Side-chain swaps in a minibinder against a pyridoxamine 5'-phosphate oxidase domain protein

A lone tryptophan sits on a strand in this arginine-rich site, which also includes a methionine, a histidine and two loop prolines. The target is a pyridoxamine 5'-phosphate oxidase N-terminal domain-containing protein from Actinomycetes, and the binder is a 72-residue minibinder.

Target sequence: MSDHPYDVELDPRYTSPGAQPAQWTETRTTLAEAELYWISTVRPSPRPHITPVAGAWHDGALWFCSQPHERKVRNLVSNPRCSLLTGTNRMDSGVDIVLEGQAERVTDARRLEEAAEVFRHKYGPRWDYVVEKDMLSGSVGRSWAFSVAPRTVFAFTKGLVAQTRWSFAP

Starting binder: GELRVNADELTPEEFDAIVDNLSDKVIAAIYAVLDALDPEDDEGEGLDPEDVIERIAAEKGVDAEDIRNALR

Predicted structure:
Amino acid sequence: MSDHPYDVELDPRYTSPGAQPAQWTETRTTLAEAELYWISTVRPSPRPHITPVAGAWHDGALWFCSQPHERKVRNLVSNPRCSLLTGTNRMDSGVDIVLEGQAERVTDARRLEEAAEVFRHKYGPRWDYVVEKDMLSGSVGRSWAFSVAPRTVFAFTKGLVAQTRWSFAP
Amino acid sequence: GELRVNADELTPEEFDAIVDNLSDKVIAAIYAVLDALDPEDDEGEGLDPEDVIERIAAEKGVDAEDIRNALR
Repeated sequence: MSDHPYDVELDPRYTSPGAQPAQWTETRTTLAEAELYWISTVRPSPRPHITPVAGAWHDGALWFCSQPHERKVRNLVSNPRCSLLTGTNRMDSGVDIVLEGQAERVTDARRLEEAAEVFRHKYGPRWDYVVEKDMLSGSVGRSWAFSVAPRTVFAFTKGLVAQTRWSFAP
Repeated sequence: GELRVNADELTPEEFDAIVDNLSDKVIAAIYAVLDALDPEDDEGEGLDPEDVIERIAAEKGVDAEDIRNALR
């Protein structure tokens, strides 16, 4: 439902002549297939905090897991607004993608089971989450699962440069 | 016992116990207290932990003793 954008904009200030907007379905596939993401959260003070996370695209949202003691979880309890990004760290090849939204902590057992299967499929058996009550248990301990439905997504295409923005309903 | 006001003084297992045994509202209040007293935040310097606990408990509508017990 929420992964169908209602608007797309190409920024002419940062787009080469003749470049076309990135396609949402292709960008979503690239985002979903990325091995690693960086998540940006905000402390109440309000200082930014950025760390890498594994992630899984499921049910129109990008999911990640984090233990309750971690700084990013404490930040999200205070302010659920966050950004998740993935990119190439290369100047002239590929695409960098930024997803902006709010993290929803997921406690529903059925949704957690579905997410656990997506993580296992994506990362293999070393990423073997088991649902325990309202959390996901893995090799490093128990984690809260978060679902981040997009509100805004940016794609920064390199080579033939284009800057595309998609907007999503709340 | 003395209140632990730095999040680094609590173990991951103690955080697990907090989230297992307390309501979301109390959990949020505990995290807010730890953030208000964060030693990396200049605005938290010199604050009395008891005053912070009482203020945040009132703001969040929770029992201040639940916060104290988690931080002892």

All structures and outcomes here were computed, not measured. Each candidate was built on the best design so far, called the template, and compared with it.

The first candidate carried F15P, replacing a helix 1 phenylalanine that rested against target H69. Predicted affinity stood far below the template's, and no reliable bound pose emerged. Proline removes both the aromatic ring and a backbone NH, so it probably cost packing and disturbed the helix.

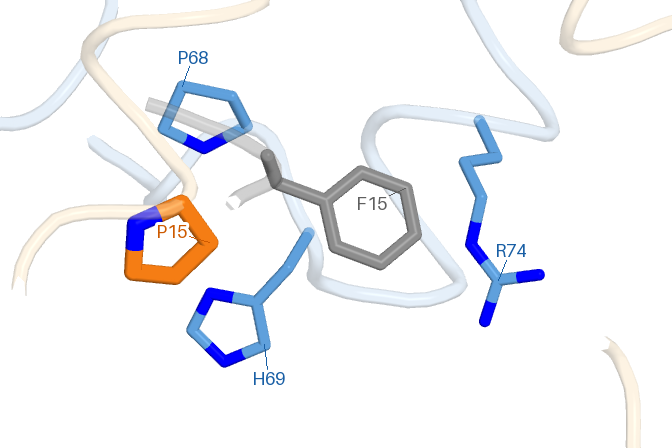
F15P laid onto the template's pose near target P68, H69 and R74, with the old side chain gray, the new one orange and target residues blue. Only one of the repeated predictions is pictured each time, with dashes for its possible hydrogen bonds; the discussion ignores those that don't recur across predictions.

D20K+A28L changed a helix 1 aspartate paired with target R142 and a helix 2 alanine that grazed target V77. Modelled binding dropped steeply, and the binder could not be placed with confidence. Lysine facing arginine suggests repulsion, although the bulkier leucine may have contributed.

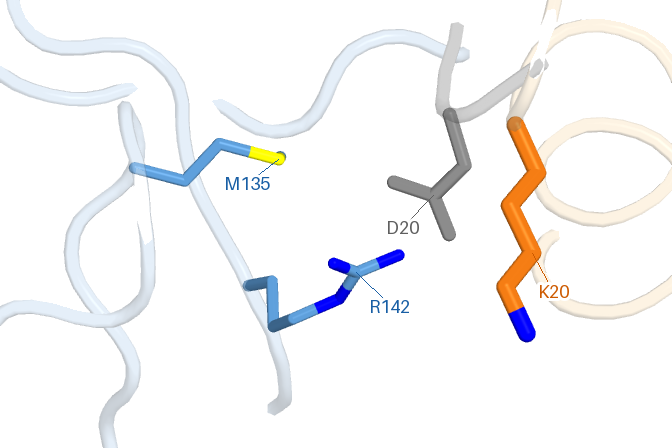
D20K laid onto the template's pose, beside target M135 and R142.

Next came F15V+D24S+D35N. Binder F15 had touched target H69, while on helix 2, D24 paired with target R105 and D35 met target P44 and R71. Predicted binding was greatly diminished, with no dependable pose. Losing a ring and two salt bridges together was plausibly too much.

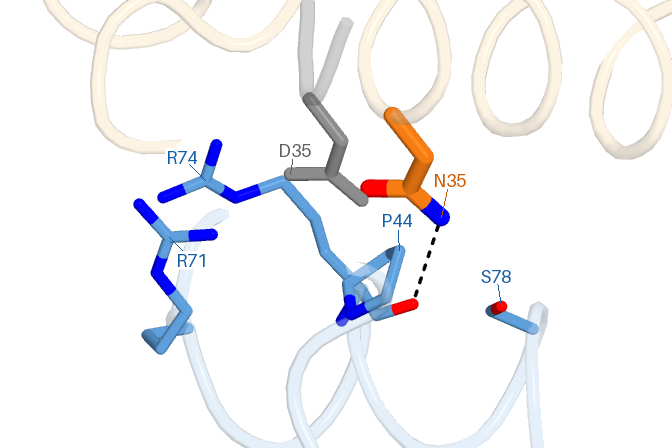
D35N with target P44, R71, R74 and S78.

D16Y+D41E replaced two marginal aspartates, one on helix 1 skimming target P68 and R142, the other in a loop brushing target S45. What the pair did, basically, was boost predicted binding, and it became the template. Y16 lay against target P68 and R142 and hydrogen-bonded to Q67 and the R142 backbone. E41 leaned on target S45 and formed a salt bridge with R47. Both longer side chains apparently reached partners the aspartates could not engage.

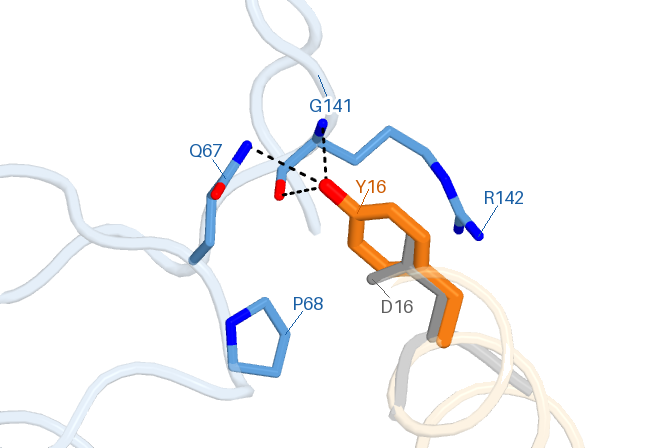
D16Y with target Q67, P68, G141 and R142.

In F15W+V19M+D35N, the old phenylalanine had touched target H69, the helix 1 valine target P68, M135 and W144, and the aspartate target P44, R71 and R74. Computed affinity fell far below the template's. W15 and M19 kept the same partners, while N35 traded two salt bridges for a hydrogen bond to the target's R74 backbone. Some contacts appeared elsewhere, but binder P12 lost target H69, and binder Y16 lost target Q67 and P68. The larger side chains may have shifted helix 1.

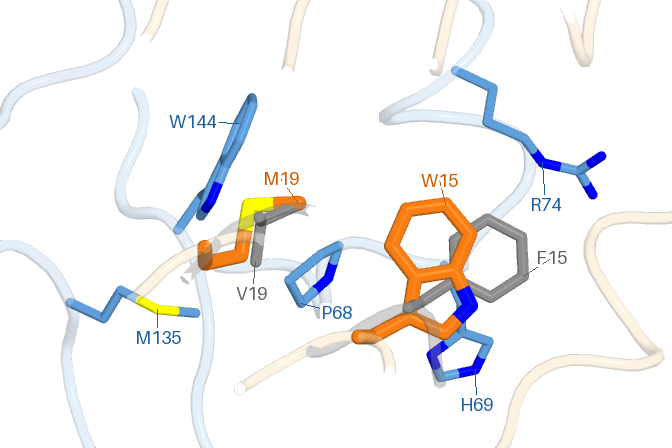
V19M and F15W among target P68, H69, R74, M135 and W144.

A28R alone replaced the alanine that just reached target V77. Expected binding dropped. The arginine lay against V77 and hydrogen-bonded to its backbone, so the contacts do not explain the loss.

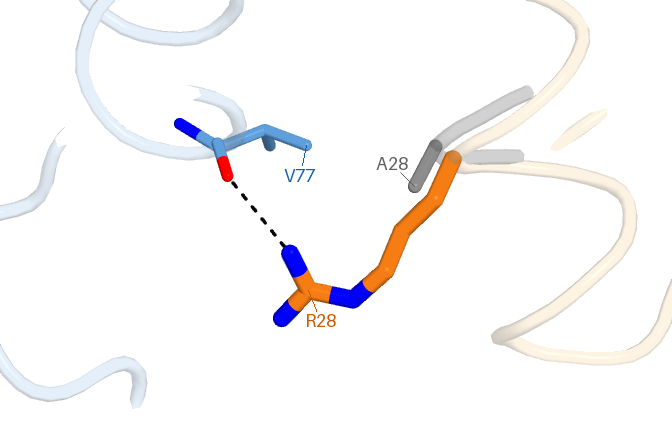
A28R beside target V77.

D20Y+E41I removed the acids paired with target R142 and R47. Modelled binding was diminished. Y20 spread over target K133, M135 and R142, and I41 still touched target S45, but the added packing apparently did not repay two lost salt bridges.

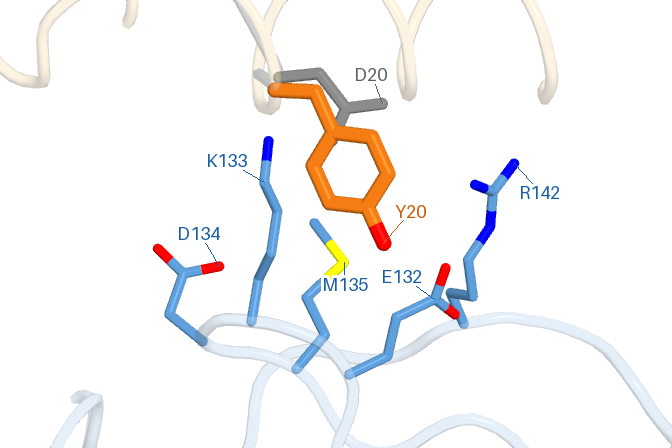
D20Y near target K133, D134, M135 and R142.

Y16I replaced the tyrosine that engaged target Q67, P68 and R142. This basically left predicted binding as it was, and the template kept tyrosine. Isoleucine lost the hydrogen bonds but nestled against target P68, M135 and R142, suggesting that nonpolar packing can stand in for them here.

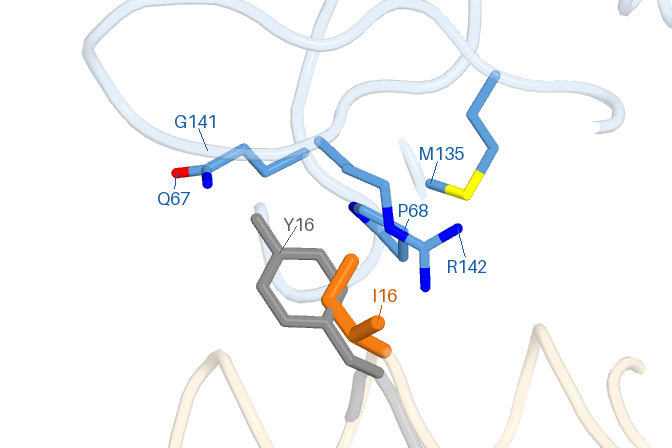
Y16I with target Q67, P68, M135 and R142.

Y16M+D35N+E40R changed that same tyrosine, the aspartate bridging target R71 and R74, and a loop glutamate at the fringe of target R47. Predicted affinity stood below the template's. M16 packed much as isoleucine had, N35 again exchanged salt bridges for a backbone hydrogen bond, and R40 hardly met the target. Removing two acids and adding a base near so many arginines is a plausible cause.

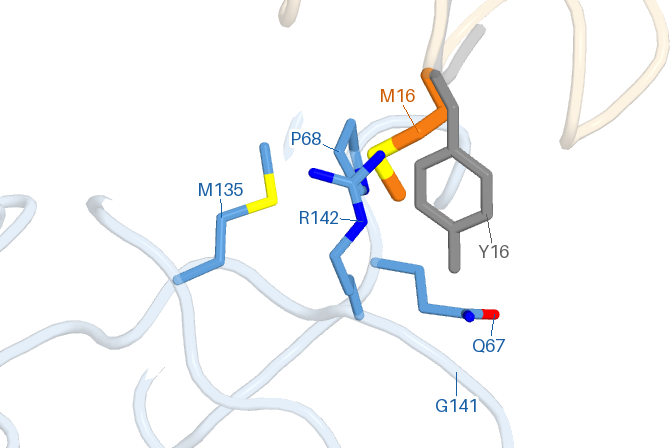
Y16M with target Q67, P68, M135 and R142.

D20E+D35W altered the aspartate facing target R142 and the one facing target R71 and R74. Computed binding dropped. E20 kept its salt bridge and added contacts with target K133 and M135, whereas W35 lay over target R43, P44 and S45 with no charge pairing. That points toward the tryptophan, though neither swap was tested alone.

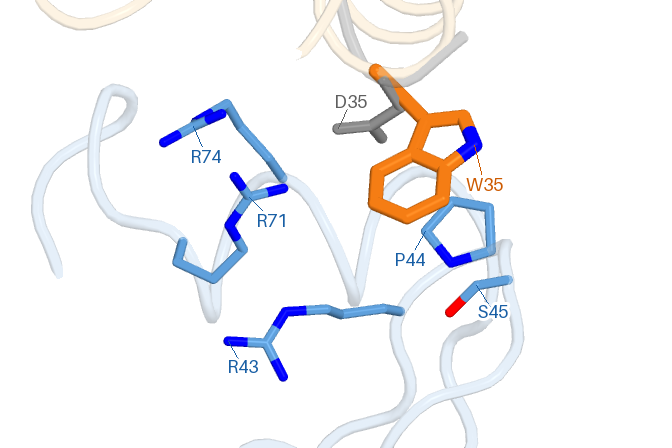
D35W with target R43, P44, S45, R71 and R74.

D24R reversed the charge of the helix 2 partner of target R105. Predicted binding was diminished by it. The new arginine found no lasting contact, so this single swap suggests that the salt bridge was useful, that like charges repelled, or both.

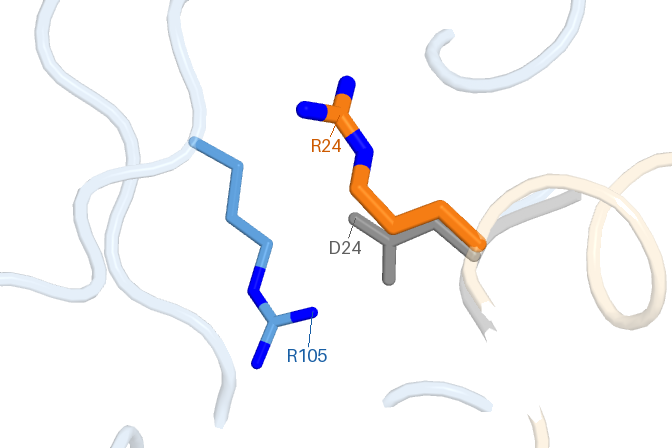
D24R near target R105.

E14D shortened a helix 1 acid that had no persistent contact with the target. What it did was boost modelled binding, and it was carried forward. The aspartate made no regular contact either, leaving the gain unexplained.

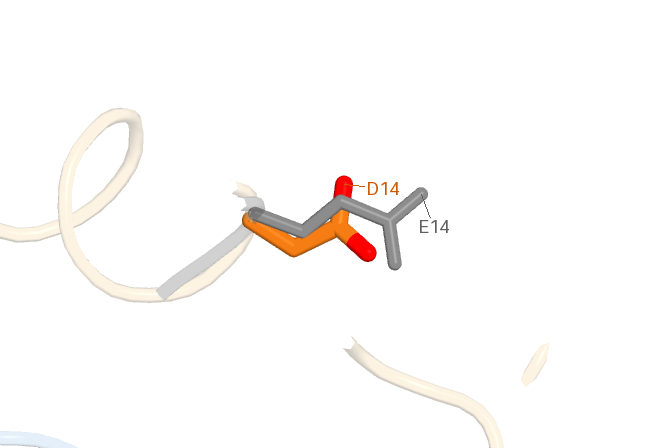
E14D, with no target residue close enough to draw.

A28R+D35N+E43L changed the alanine beside target V77, the aspartate now touching target P44 and R71, and a binder loop glutamate with no stable partner. Predicted affinity stood above the template's, and all three swaps were kept. R28 rested on target V77 and L43 on target P44. N35 kept its P44 contact and hydrogen-bonded to target S78 and the R74 backbone. Binder A7 and F15 also gained packing against target R74, and F15 against P68.

A28R had lost ground alone, and D35N had appeared only in losing combinations. The leucine or the new bond to target S78 may have tipped the balance, or the swaps may have worked jointly. None can be credited separately.

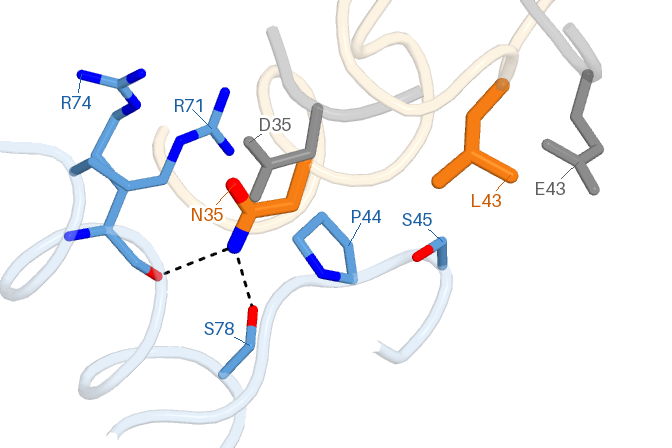
D35N and E43L with target P44, S45, R71, R74 and S78.

A7Y+P12R+L43Y enlarged a loop alanine on target R74, a helix 1 proline on target H69 and the loop leucine on target P44. Expected binding dropped. All three kept their partners, Y43 added target S45, and R12 hydrogen-bonded to target Q67 and the V140 backbone. However, binder Y16, N35 and F15 lost their contacts with target Q67, S78 and R74, respectively. The new interactions may have come at the expense of better ones.

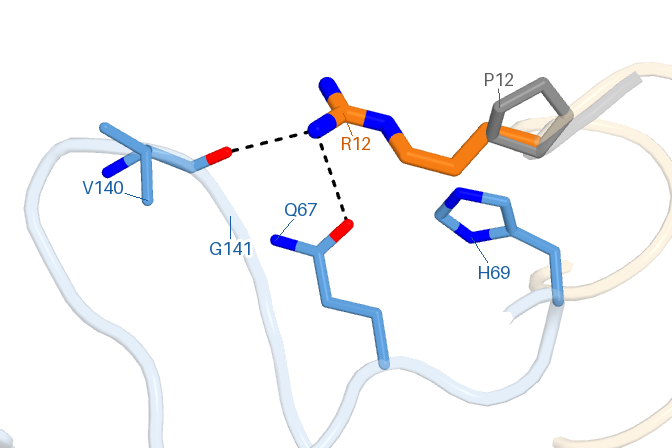
P12R with target Q67, H69, V140 and G141.

L22Y+E54D+R55A changed one loop residue and two on helix 3, none in sustained contact with the target. Predicted binding was enhanced, and the swaps were kept. The replacements also stayed off the interface, so contacts offer no explanation, although an effect on the binder's fold or net charge is possible.

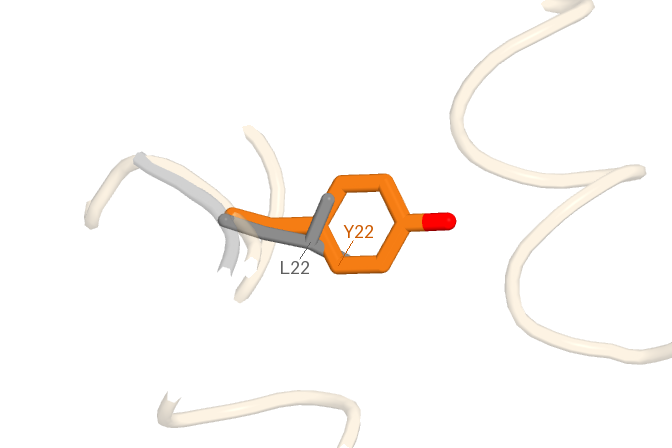
L22Y, with no target residue near enough to show.

That candidate was the best overall, with a confidently modelled interface and predicted binding far better than the starting design's. It carried E14D+D16Y+L22Y+A28R+D35N+D41E+E43L+E54D+R55A.

Final binder: GELRVNADELTPEDFYAIVDNYSDKVIRAIYAVLNALDPEEDLGEGLDPEDVIDAIAAEKGVDAEDIRNALR

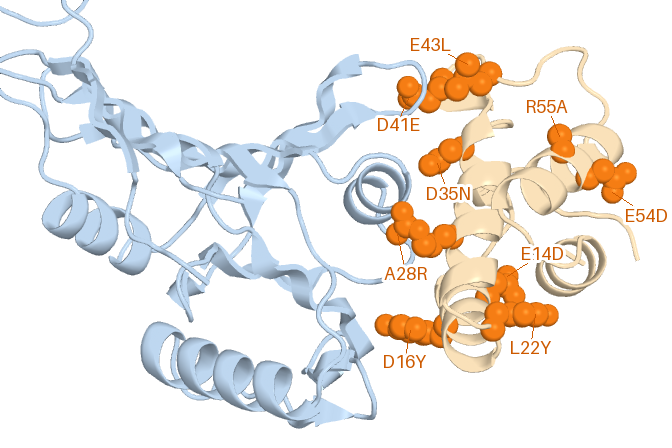
The final complex, with the target pale blue, the binder pale orange and side chains that differ from the start as orange spheres.

For this target, the predictions favor a nonpolar core of contacts supported by acids. On binder helix 1, that means P12 and F15 against target H69, V19 against target P68, M135 and W144, and a substantial packing residue at position 16, where tyrosine and isoleucine did about equally well. On helix 2, I27 and Y31 covered target W144, and Y31 also hydrogen-bonded to the target's P68 backbone, though neither was varied.

Around that core, the predictions favor binder D20 facing target R142, D24 facing target R105, and the acidic loop of D38, E40 and E41 facing target R71, R43 and R47. Binder R28, N35 and L43, which met target V77, S78 and P44, are best treated as a set. The predictions argue against proline at position 15, positive charge at 20 or 24, stripping several acids at once, and enlarging several already packed side chains together.